# Design review: a helical minibinder for ribosomal protein bL21

The target is large ribosomal subunit protein bL21 from a Chloroflexota bacterium, and the binder is a 76-residue design with two main helices.

Target: MYVVMQIGTRQYIASEGNTIDIDKIDKDPGEAVTFDNILLINSKDKITLGKPHIEGAKVEATVETHLRDKKVLAFRYKNKTRSGTKRGHRQHKTKILINKINIGQKKTIKKSTENK

Starting binder: GPSDAAEAAEIAQMIAIIEDIIRKLRRMLEEYEEELEEAGDDEEIEEYIRQIRFILADLERQLADLRRRLRRLLAQ

Here is the predicted structure of the unmutated complex.
Amino acid sequence: MYVVMQIGTRQYIASEGNTIDIDKIDKDPGEAVTFDNILLINSKDKITLGKPHIEGAKVEATVETHLRDKKVLAFRYKNKTRSGTKRGHRQHKTKILINKINIGQKKTIKKSTENK
Amino acid sequence: GPSDAAEAAEIAQMIAIIEDIIRKLRRMLEEYEEELEEAGDDEEIEEYIRQIRFILADLERQLADLRRRLRRLLAQ
């Protein structure tokens, strides 16, 4: 099962038990964080699409560490027409562990349990 | 090296995941576009189309980047 979530201006693919590198967030290692901007769920060869979010879906994650992306410095040499204006602009990342993906529940016409 | 092989395998796995999602989204997009043509003017269908295109644009950029990274690793 995979989900696509929006964090800031970027989209990330998340699966339980995996780590991903996202744009830096202001949280300390060990802190929990929850993301609720879930754009789609891919489960058992079926995609569920949000409008624009999937209601009730959440990703629970833990901050593992903060990283500095060295590839930004190497990229400067490949942009010959650009100046060194990127010297103060570094790609700061946060590694997060995806602990749990909570999928929203569908309402049913059947009388079952009340969520109130 | 061996660490390059492990990294290449991880990248290839992510490529396969993204390709699967893109394929499914493109099929859904085609179906909604046909529905919109038949319905003429339907704001809900148009919103689904915009949402799919929004997701596809980013996933296709990620896929292209991963393919370039994989080619660089395999050329080493």
């Amino acid at each position: 099962m995979y989900v696509v979530m929006q964090i800031g201006t970027r989209q990330y693919i998340a699966s339980e038990g995996n780590t991903i590198d996202i744009d830096k967030i202001d949280k300390d290692p060990g802190e929990a964080v929850t993301f609720d901007n879930i754009l789609l769920i891919n489960s058992k060869d079926k995609i569920t699409l949000g409008k624009p979010h999937i209601e009730g879906a959440k990703v629970e994650a833990t901050v593992e560490t903060h990283l500095r992306d060295k590839k930004v410095l190497a990229f400067r040499y490949k942009n010959k027409t650009r100046s060194g204006t990127k010297r103060g602009h570094r790609q700061h990342k946060t590694k997060i562990l995806i602990n749990k993906i909570n999928i929203g529940q569908k309402k049913t016409i059947k009388k079952s349990t009340e969520n109130k | 090296g061996p660490s390059d092989a492990a990294e290449a395998a991880e990248i290839a796995q992510m490529i396969a995941i993204i390709e699967d999602i893109i394929r499914k989204l493109r099929r859904m997009l085609e179906e909604y576009e046909e529905e919109l043509e038949e319905a003429g003017d339907d704001e809900e269908i148009e919103e689904y189309i915009r949402q799919i295109r929004f997701i596809l644009a980013d996933l296709e950029r990620q896929l292209a980047d991963l393919r370039r990274r994989l080619r660089r690793l395999l050329a080493q």

The site includes the target's strand residues Tyr2, Val4, Gln6, Gln11, Ile13, Leu39, Leu40, Asn42, Ile47 and Leu49, and its loop residues Ser43, Lys44, Gly50, Lys51 and Pro52.

All structures and effects on binding here are computed, not measured. Each variant makes one or more swaps in the binder and is compared with the template, the best design up to that point. The first template is the starting binder, which the model cannot place on the target with confidence.

## 1. Phe54Ile + Arg69Leu

Phe54Ile + Arg69Leu is inferior to the template by the score. Both swaps put aliphatic side chains on helix 2, replacing a ring and a positive charge. Neither design has a reliable pose, so contacts cannot explain the result.

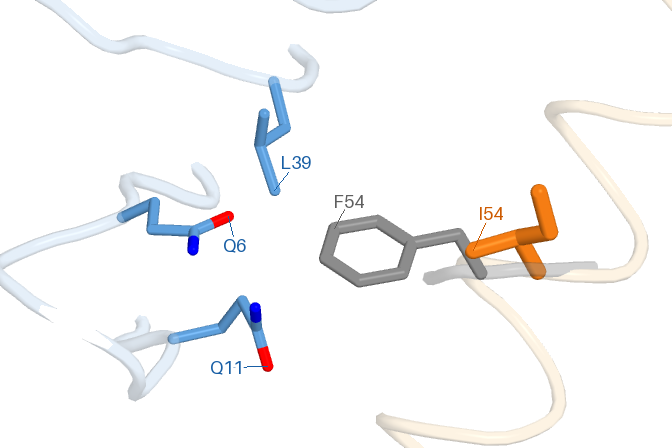
Phe54Ile with target Gln6, Gln11 and Leu39, showing the old side chain in gray, the new one in orange and target residues in blue. The close-ups each come from a single predicted structure, whose polar contacts are dashed; only those that persist from model to model count as bonds in the text.

## 2. Leu25Met

Leu25Met scores as inferior. A flexible, unbranched side chain replaces leucine on helix 1, and the binder's placement remains uncertain.

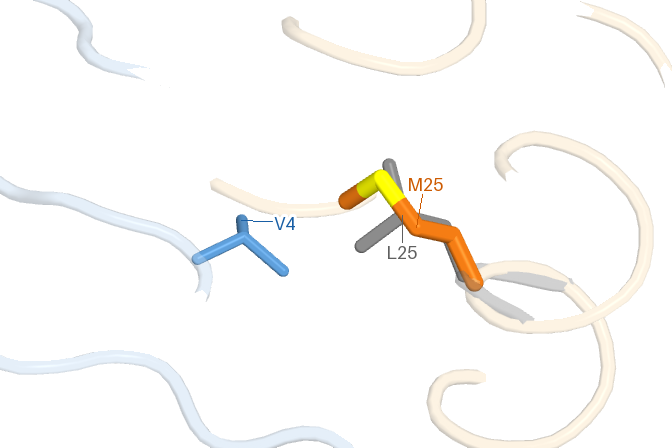
Leu25Met with target Val4, the old binder overlaid on the new pose.

## 3. Tyr48Trp + Gln51Val

With Tyr48Trp + Gln51Val, the score is inferior to the template's. Helix 2 gains a larger ring and loses an amide, but there is still no trustworthy interface to interpret.

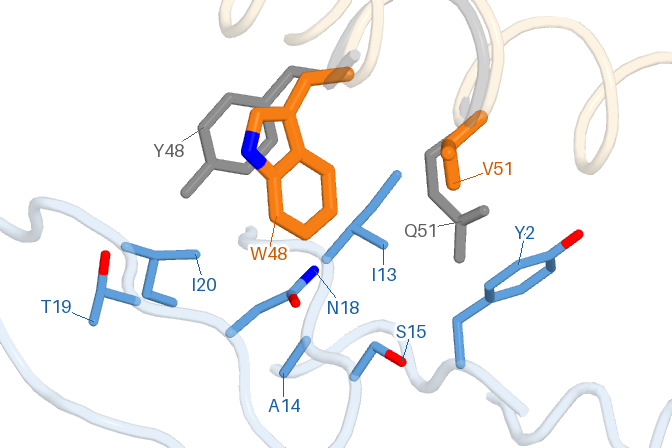
Tyr48Trp + Gln51Val with target residues including Tyr2, Ile13 and Ile20, the old binder overlaid on the new pose.

## 4. Leu25Tyr + Tyr48Glu + Phe54Asn

The score rates Leu25Tyr + Tyr48Glu + Phe54Asn inferior. Helix 1 gains an aromatic residue while helix 2 trades two for polar ones. The pose stays unresolved, and no single swap can be blamed.

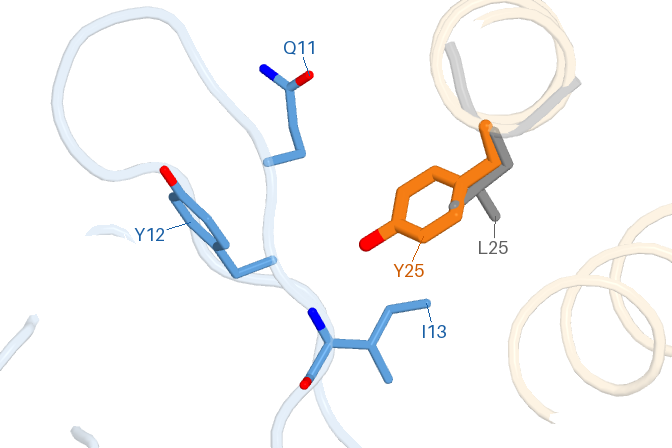
Leu25Tyr with target Gln11, Tyr12 and Ile13, the old binder overlaid on the new pose.

## 5. Asp58Gly

Asp58Gly is far superior by the score and becomes the template. The binder now has a defined pose, with Gly58 on helix 2 just grazing target Gln11.

So light a contact suggests that the benefit comes from removing the aspartate, which may crowd the target or bury a charge without a partner. Glycine usually destabilizes a helix, but the room it leaves may matter more here.

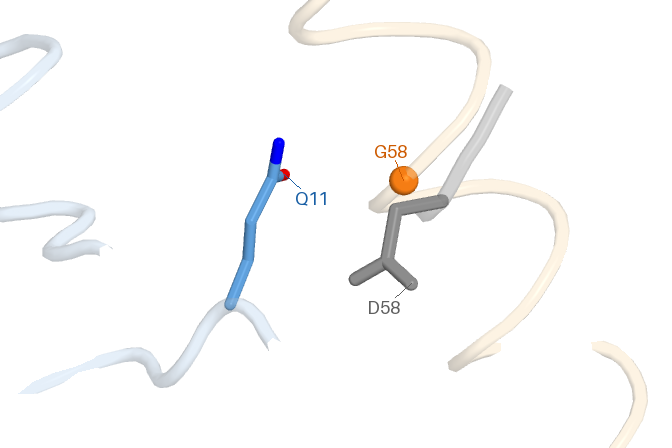
Asp58Gly with target Gln11.

## 6. Leu29His + Phe54Tyr

Leu29His + Phe54Tyr is about level with the template by the score and is not kept. Position 29, on helix 1, has no lasting target contact with either residue. Phe54 only brushes target Gln6, Gln11 and Leu39, whereas Tyr54 hydrogen-bonds to Gln6 and rests against Leu39. Binder Leu59, meanwhile, loses its contact with target Val4, so gains and losses may cancel.

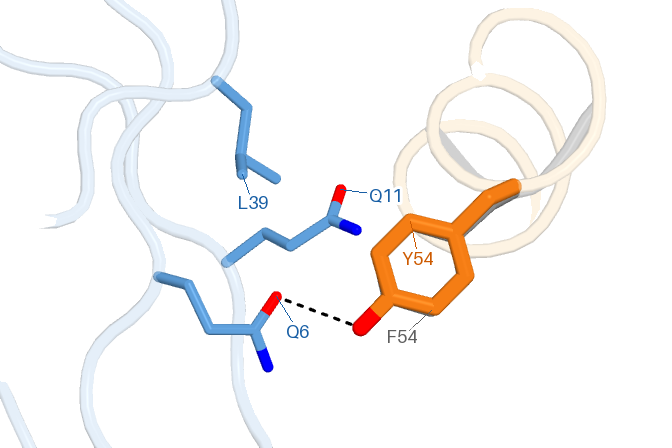
Phe54Tyr with target Gln6, Gln11 and Leu39.

## 7. Ile17Val + Met28Leu + Phe54Tyr

Ile17Val + Met28Leu + Phe54Tyr earns a superior score, and all three swaps enter the template. On helix 1, Val17 keeps isoleucine's contact with target Tyr2 but not Ile13, and Leu28 keeps methionine's contact with target Leu49 but not Ile47.

Tyr54 lies against target Gln6, hydrogen-bonds to it and makes a backbone hydrogen bond to target Gln11. Binder Leu59 moves from target Val4 to Ile13. Tyrosine's ring and hydroxyl plausibly suit this partly polar patch, but the same swap brings no net gain in variant 6, so the credit belongs to the combination.

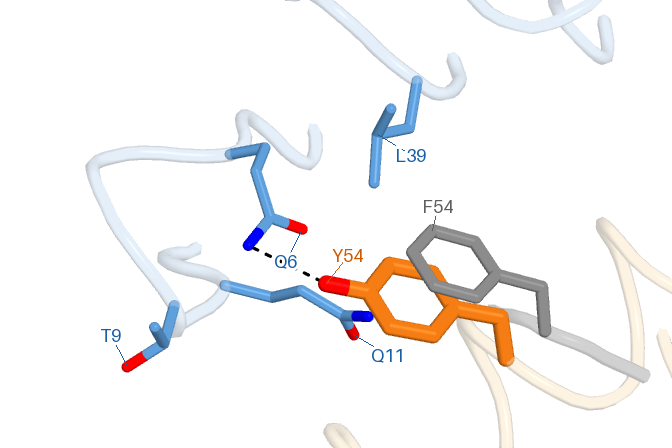
Phe54Tyr with target Gln6, Thr9, Gln11 and Leu39.

## 8. Gln13Thr + Ile21Val

By the score, Gln13Thr + Ile21Val is inferior. Both swaps shorten side chains on helix 1, and the pose shifts. Thr13 loses glutamine's faint contact with target Tyr2. Ile21 sits against target Leu40 and Asn42, but Val21 meets Tyr2 and Ile13 instead.

Binder Val17 picks up target Ile13, while Lys24 loses its hydrogen bond to target Asn42, Gln51 leaves target Leu49 and Tyr54 stops packing against target Gln6. Ile21 may help hold the helix in register, although its role is not isolated.

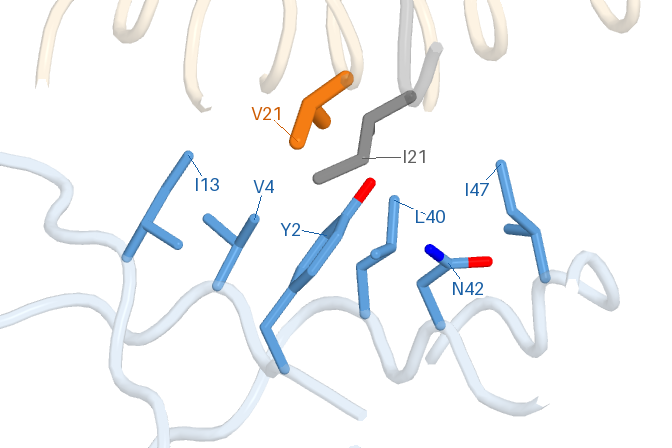
Ile21Val with target residues including Tyr2, Ile13, Leu40 and Asn42.

## 9. Gln51Lys

Gln51Lys gives an inferior score. Binder Gln51, on helix 2, lies against target Leu49 and Pro52 and hydrogen-bonds to the Pro52 backbone. Lysine adds a bond to the target's Gly50 backbone but no longer packs against the proline. That loss, or a positive charge near the target's own Lys51, may outweigh the extra bond.

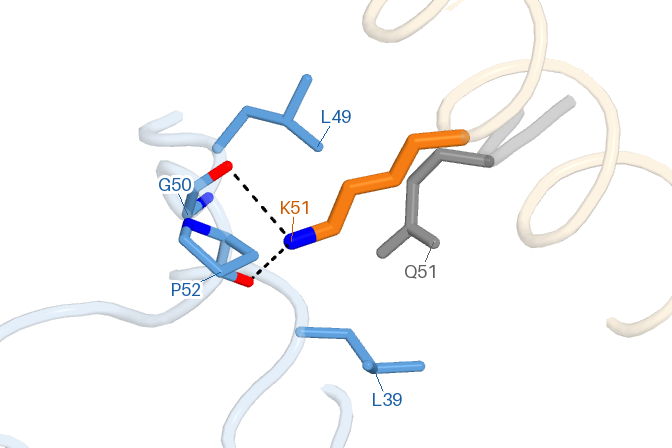
Gln51Lys with target Leu39, Leu49, Gly50 and Pro52.

## 10. Glu44Asp + Ile55His

Glu44Asp + Ile55His is far inferior by the score, and the model can no longer place the binder reliably. In the template, these helix 2 residues do different jobs: Glu44 just reaches target Lys51, while Ile55 nestles against target Leu39 and Leu40. A polar ring facing those leucines is the likelier problem, though the shorter acid may contribute.

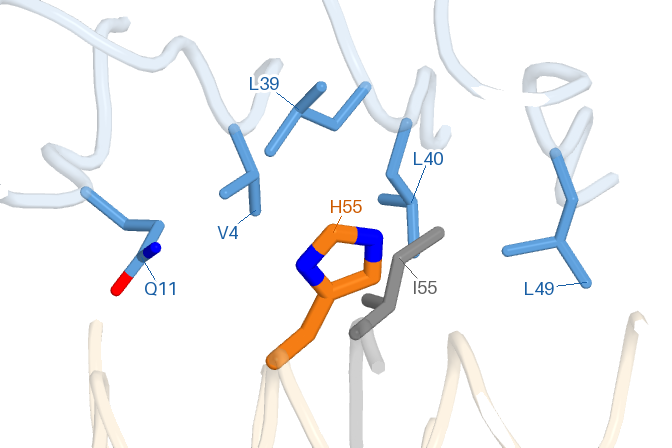
Ile55His with target residues including Leu39, Leu40 and Leu49.

## 11. Gln51Ser + Ile52Ala

The score for Gln51Ser + Ile52Ala is superior, making this the new template. Ser51 exchanges glutamine's contacts with target Leu49 and Pro52 for a hydrogen bond to the target's Gly50 backbone. Ala52 only skims Leu49, where isoleucine packed against it.

Elsewhere, binder Tyr48 gains contact with target Gly50, and Tyr54 with target Leu39. The two smaller side chains together may let helix 2 settle more snugly against the loop.

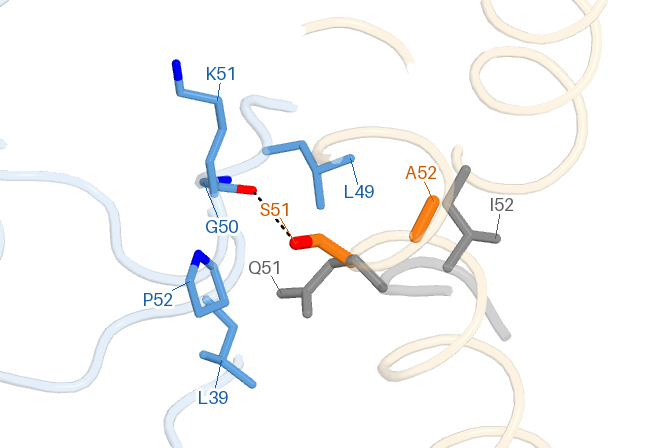
Gln51Ser + Ile52Ala with target Leu39, Leu49, Gly50, Lys51 and Pro52.

## 12. Ile55Gln

Ile55Gln proves inferior by the score. Glutamine retains isoleucine's contacts with target Leu39 and Leu40 and adds a hydrogen bond to the Leu39 backbone, while binder Ser51 gains contact with target Leu49.

However, binder Tyr54 stops packing against target Gln6 and Leu39, and its backbone bond to target Gln11 gives way to a different hydrogen bond with that residue. The new bonds probably fail to repay this disturbance and the cost of burying an amide among leucines.

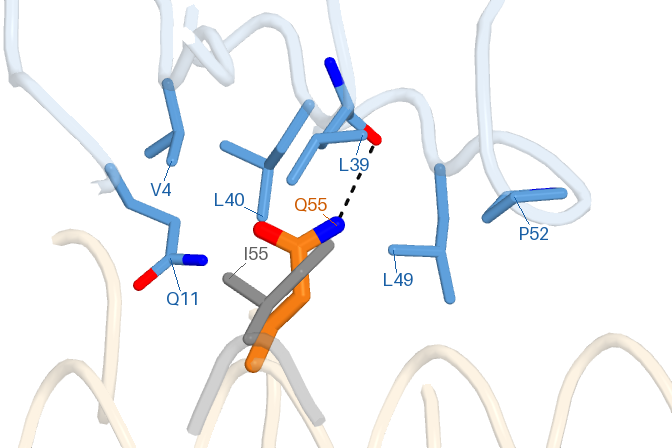
Ile55Gln with target residues including Gln11, Leu39 and Leu40.

## 13. Ile55Tyr

Ile55Tyr scores as far inferior. Isoleucine's fit against target Leu39 and Leu40 is replaced by an uncertain pose. This single swap suggests that the space suits a compact aliphatic group and cannot take a large ring.

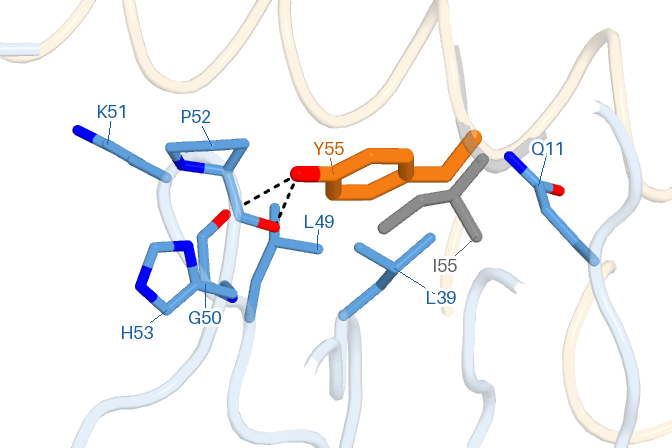
Ile55Tyr with target residues including Gln11, Leu39 and Leu49.

## 14. Tyr54His + Ile55Tyr

For Tyr54His + Ile55Tyr, the score is far inferior. With no dependable pose, neither Tyr54's contacts with target Gln6, Gln11 and Leu39 nor Ile55's with the target leucines have a counterpart. Ile55Tyr does this alone, so we learn only that His54 does not rescue it.

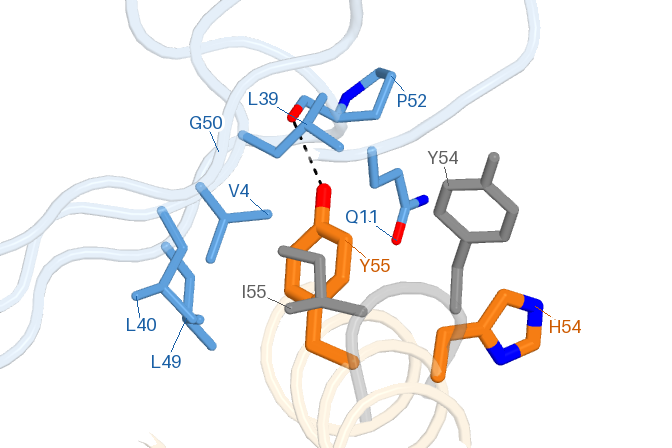
Tyr54His + Ile55Tyr with target residues including Gln11, Leu39 and Leu40.

## 15. Ala52Val + Tyr54Phe

The score places Ala52Val + Tyr54Phe as far inferior. Phe54 keeps target Leu39 but loses tyrosine's contacts with target Gln6 and Gln11. Val52 presses more fully on target Leu49 than alanine does, and Ser51 joins it there. Binder Leu28 loses that leucine, and Tyr48 loses target Gly50.

The missing hydroxyl and renewed bulk at position 52 could both be costly, and this variant cannot separate them.

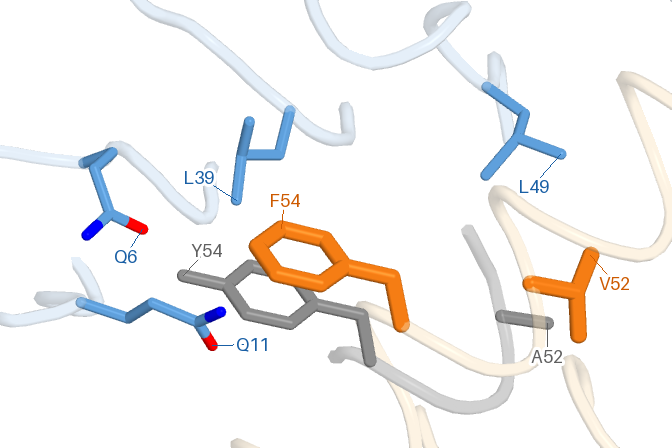
Ala52Val + Tyr54Phe with target Gln6, Gln11, Leu39 and Leu49.

## 16. Gln13His + Ile55Val

Gln13His + Ile55Val is superior by the score and takes over as the template. Binder His13 hydrogen-bonds to target Tyr2, which glutamine hardly reaches. Val55 keeps target Leu39 but gives up Leu40, and binder Asp20 loses a hydrogen bond to target Asn42.

The new bond may secure helix 1, while valine preserves the branched, nonpolar character of position 55. Either swap or both could supply the gain.

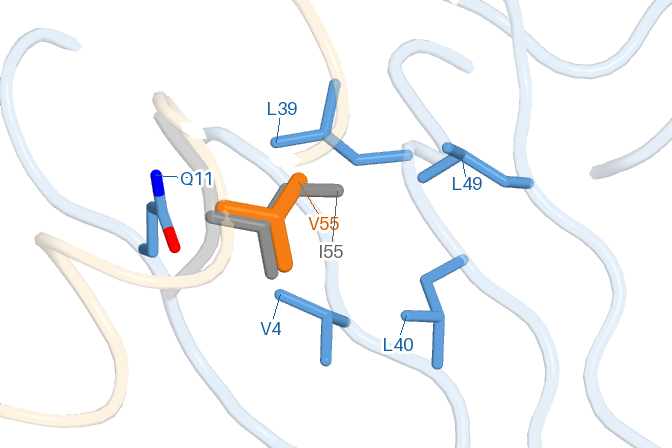
Ile55Val with target residues including Leu39, Leu40 and Leu49.

## 17. Val17Ile + Leu25Tyr

Val17Ile + Leu25Tyr comes out far inferior by the score, with no credible pose. In the template, Val17 touches target Tyr2, and Leu25 fits among target Leu40, Ile47 and Leu49. Earlier templates dock with Ile17, so a tyrosine overfilling this hydrophobic cluster is the more plausible cause.

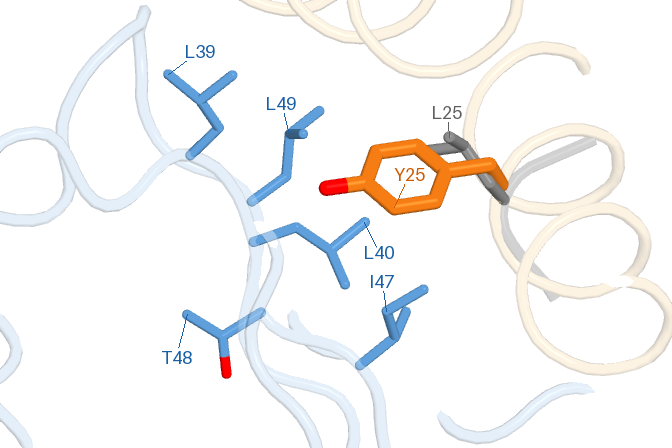
Leu25Tyr with target residues including Leu40, Ile47 and Leu49, the variant overlaid on the earlier pose.

## 18. Ser51Tyr

With Ser51Tyr, the score is inferior. In this template, serine hydrogen-bonds to the target's Gly50 backbone and touches target Pro52. Tyrosine lies against target Lys51 and Pro52 but forfeits the bond. Binder Leu25 and Tyr48 both lose target Leu49, and Tyr48 also loses Gly50, suggesting that the ring props the binder away from the surface.

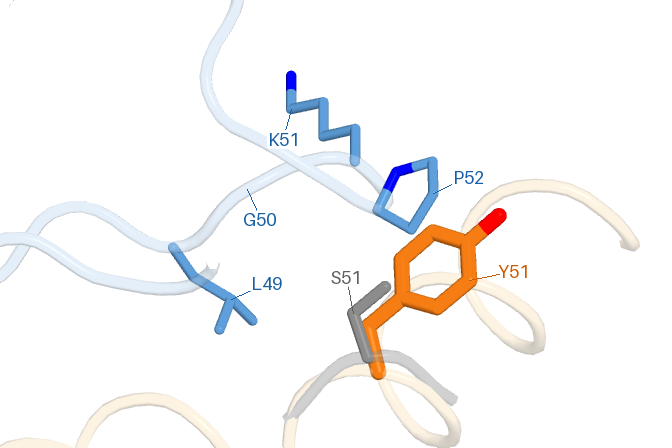
Ser51Tyr with target Leu49, Gly50, Lys51 and Pro52.

## 19. Ile21Met + Tyr32Met + Ala52Gln

Ile21Met + Tyr32Met + Ala52Gln receives a far inferior score, and its placement is uncertain. The swaps replace Ile21, which rests on target Leu40 and Asn42, and Tyr32 and Ala52, which both skim target Leu49. Reshaping position 21 and putting a longer polar group at 52 are both plausible costs, but neither is tested alone.

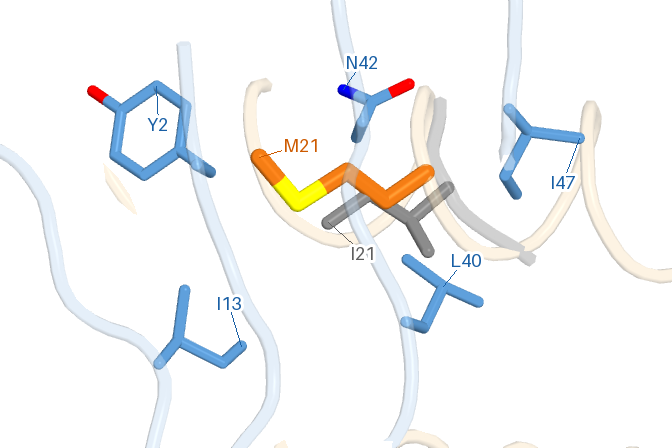
Ile21Met with target residues including Leu40, Asn42 and Ile47, the variant overlaid on the earlier pose.

## The resulting design

Variant 16 is the best overall, far superior to the start by the score and with a confidently predicted interface. It carries Gln13His + Ile17Val + Met28Leu + Gln51Ser + Ile52Ala + Phe54Tyr + Ile55Val + Asp58Gly.

Final binder: GPSDAAEAAEIAHMIAVIEDIIRKLRRLLEEYEEELEEAGDDEEIEEYIRSARYVLAGLERQLADLRRRLRRLLAQ

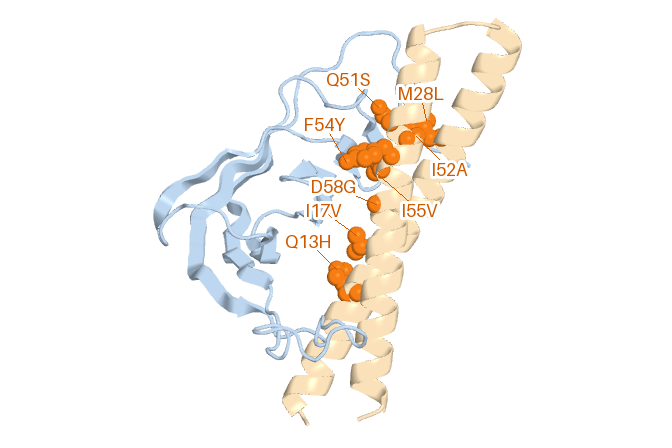
The whole final complex, with the target in pale blue, the binder in pale orange and side chains that differ from the start as orange spheres.

## What this target wants

The predictions favor an aliphatic center. Binder Ile21, Leu25 and Leu28 cover the target's Leu40, Ile47 and Leu49 cluster, while Val55 meets target Leu39. Binder Met14, Ile18 and Leu59 gather around target Ile13, and Val17 rests on target Tyr2.

Around this center, the favored design places polar partners: His13 for target Tyr2, Lys24 for target Asn42 and the Ser43 backbone, Glu44 for a salt bridge with target Lys51, and Gln62 for the target's Gln11 backbone. Binder Tyr54 combines packing with hydrogen bonding at target Gln6 and Gln11, and Tyr48 lies along target Leu49 to Lys51. Several of these residues are never varied, so their support is structural only.

The predictions also favor small side chains where helix 2 approaches the target: glycine at 58, the clearest single gain, and serine at 51 paired with alanine at 52. They argue against aspartate at 58, polar or aromatic residues at 55, and lysine or tyrosine at 51. Less directly, they discourage tyrosine at 25 and replacing Ile21. An added hydrogen bond is not enough to improve predicted binding when the surrounding packing suffers.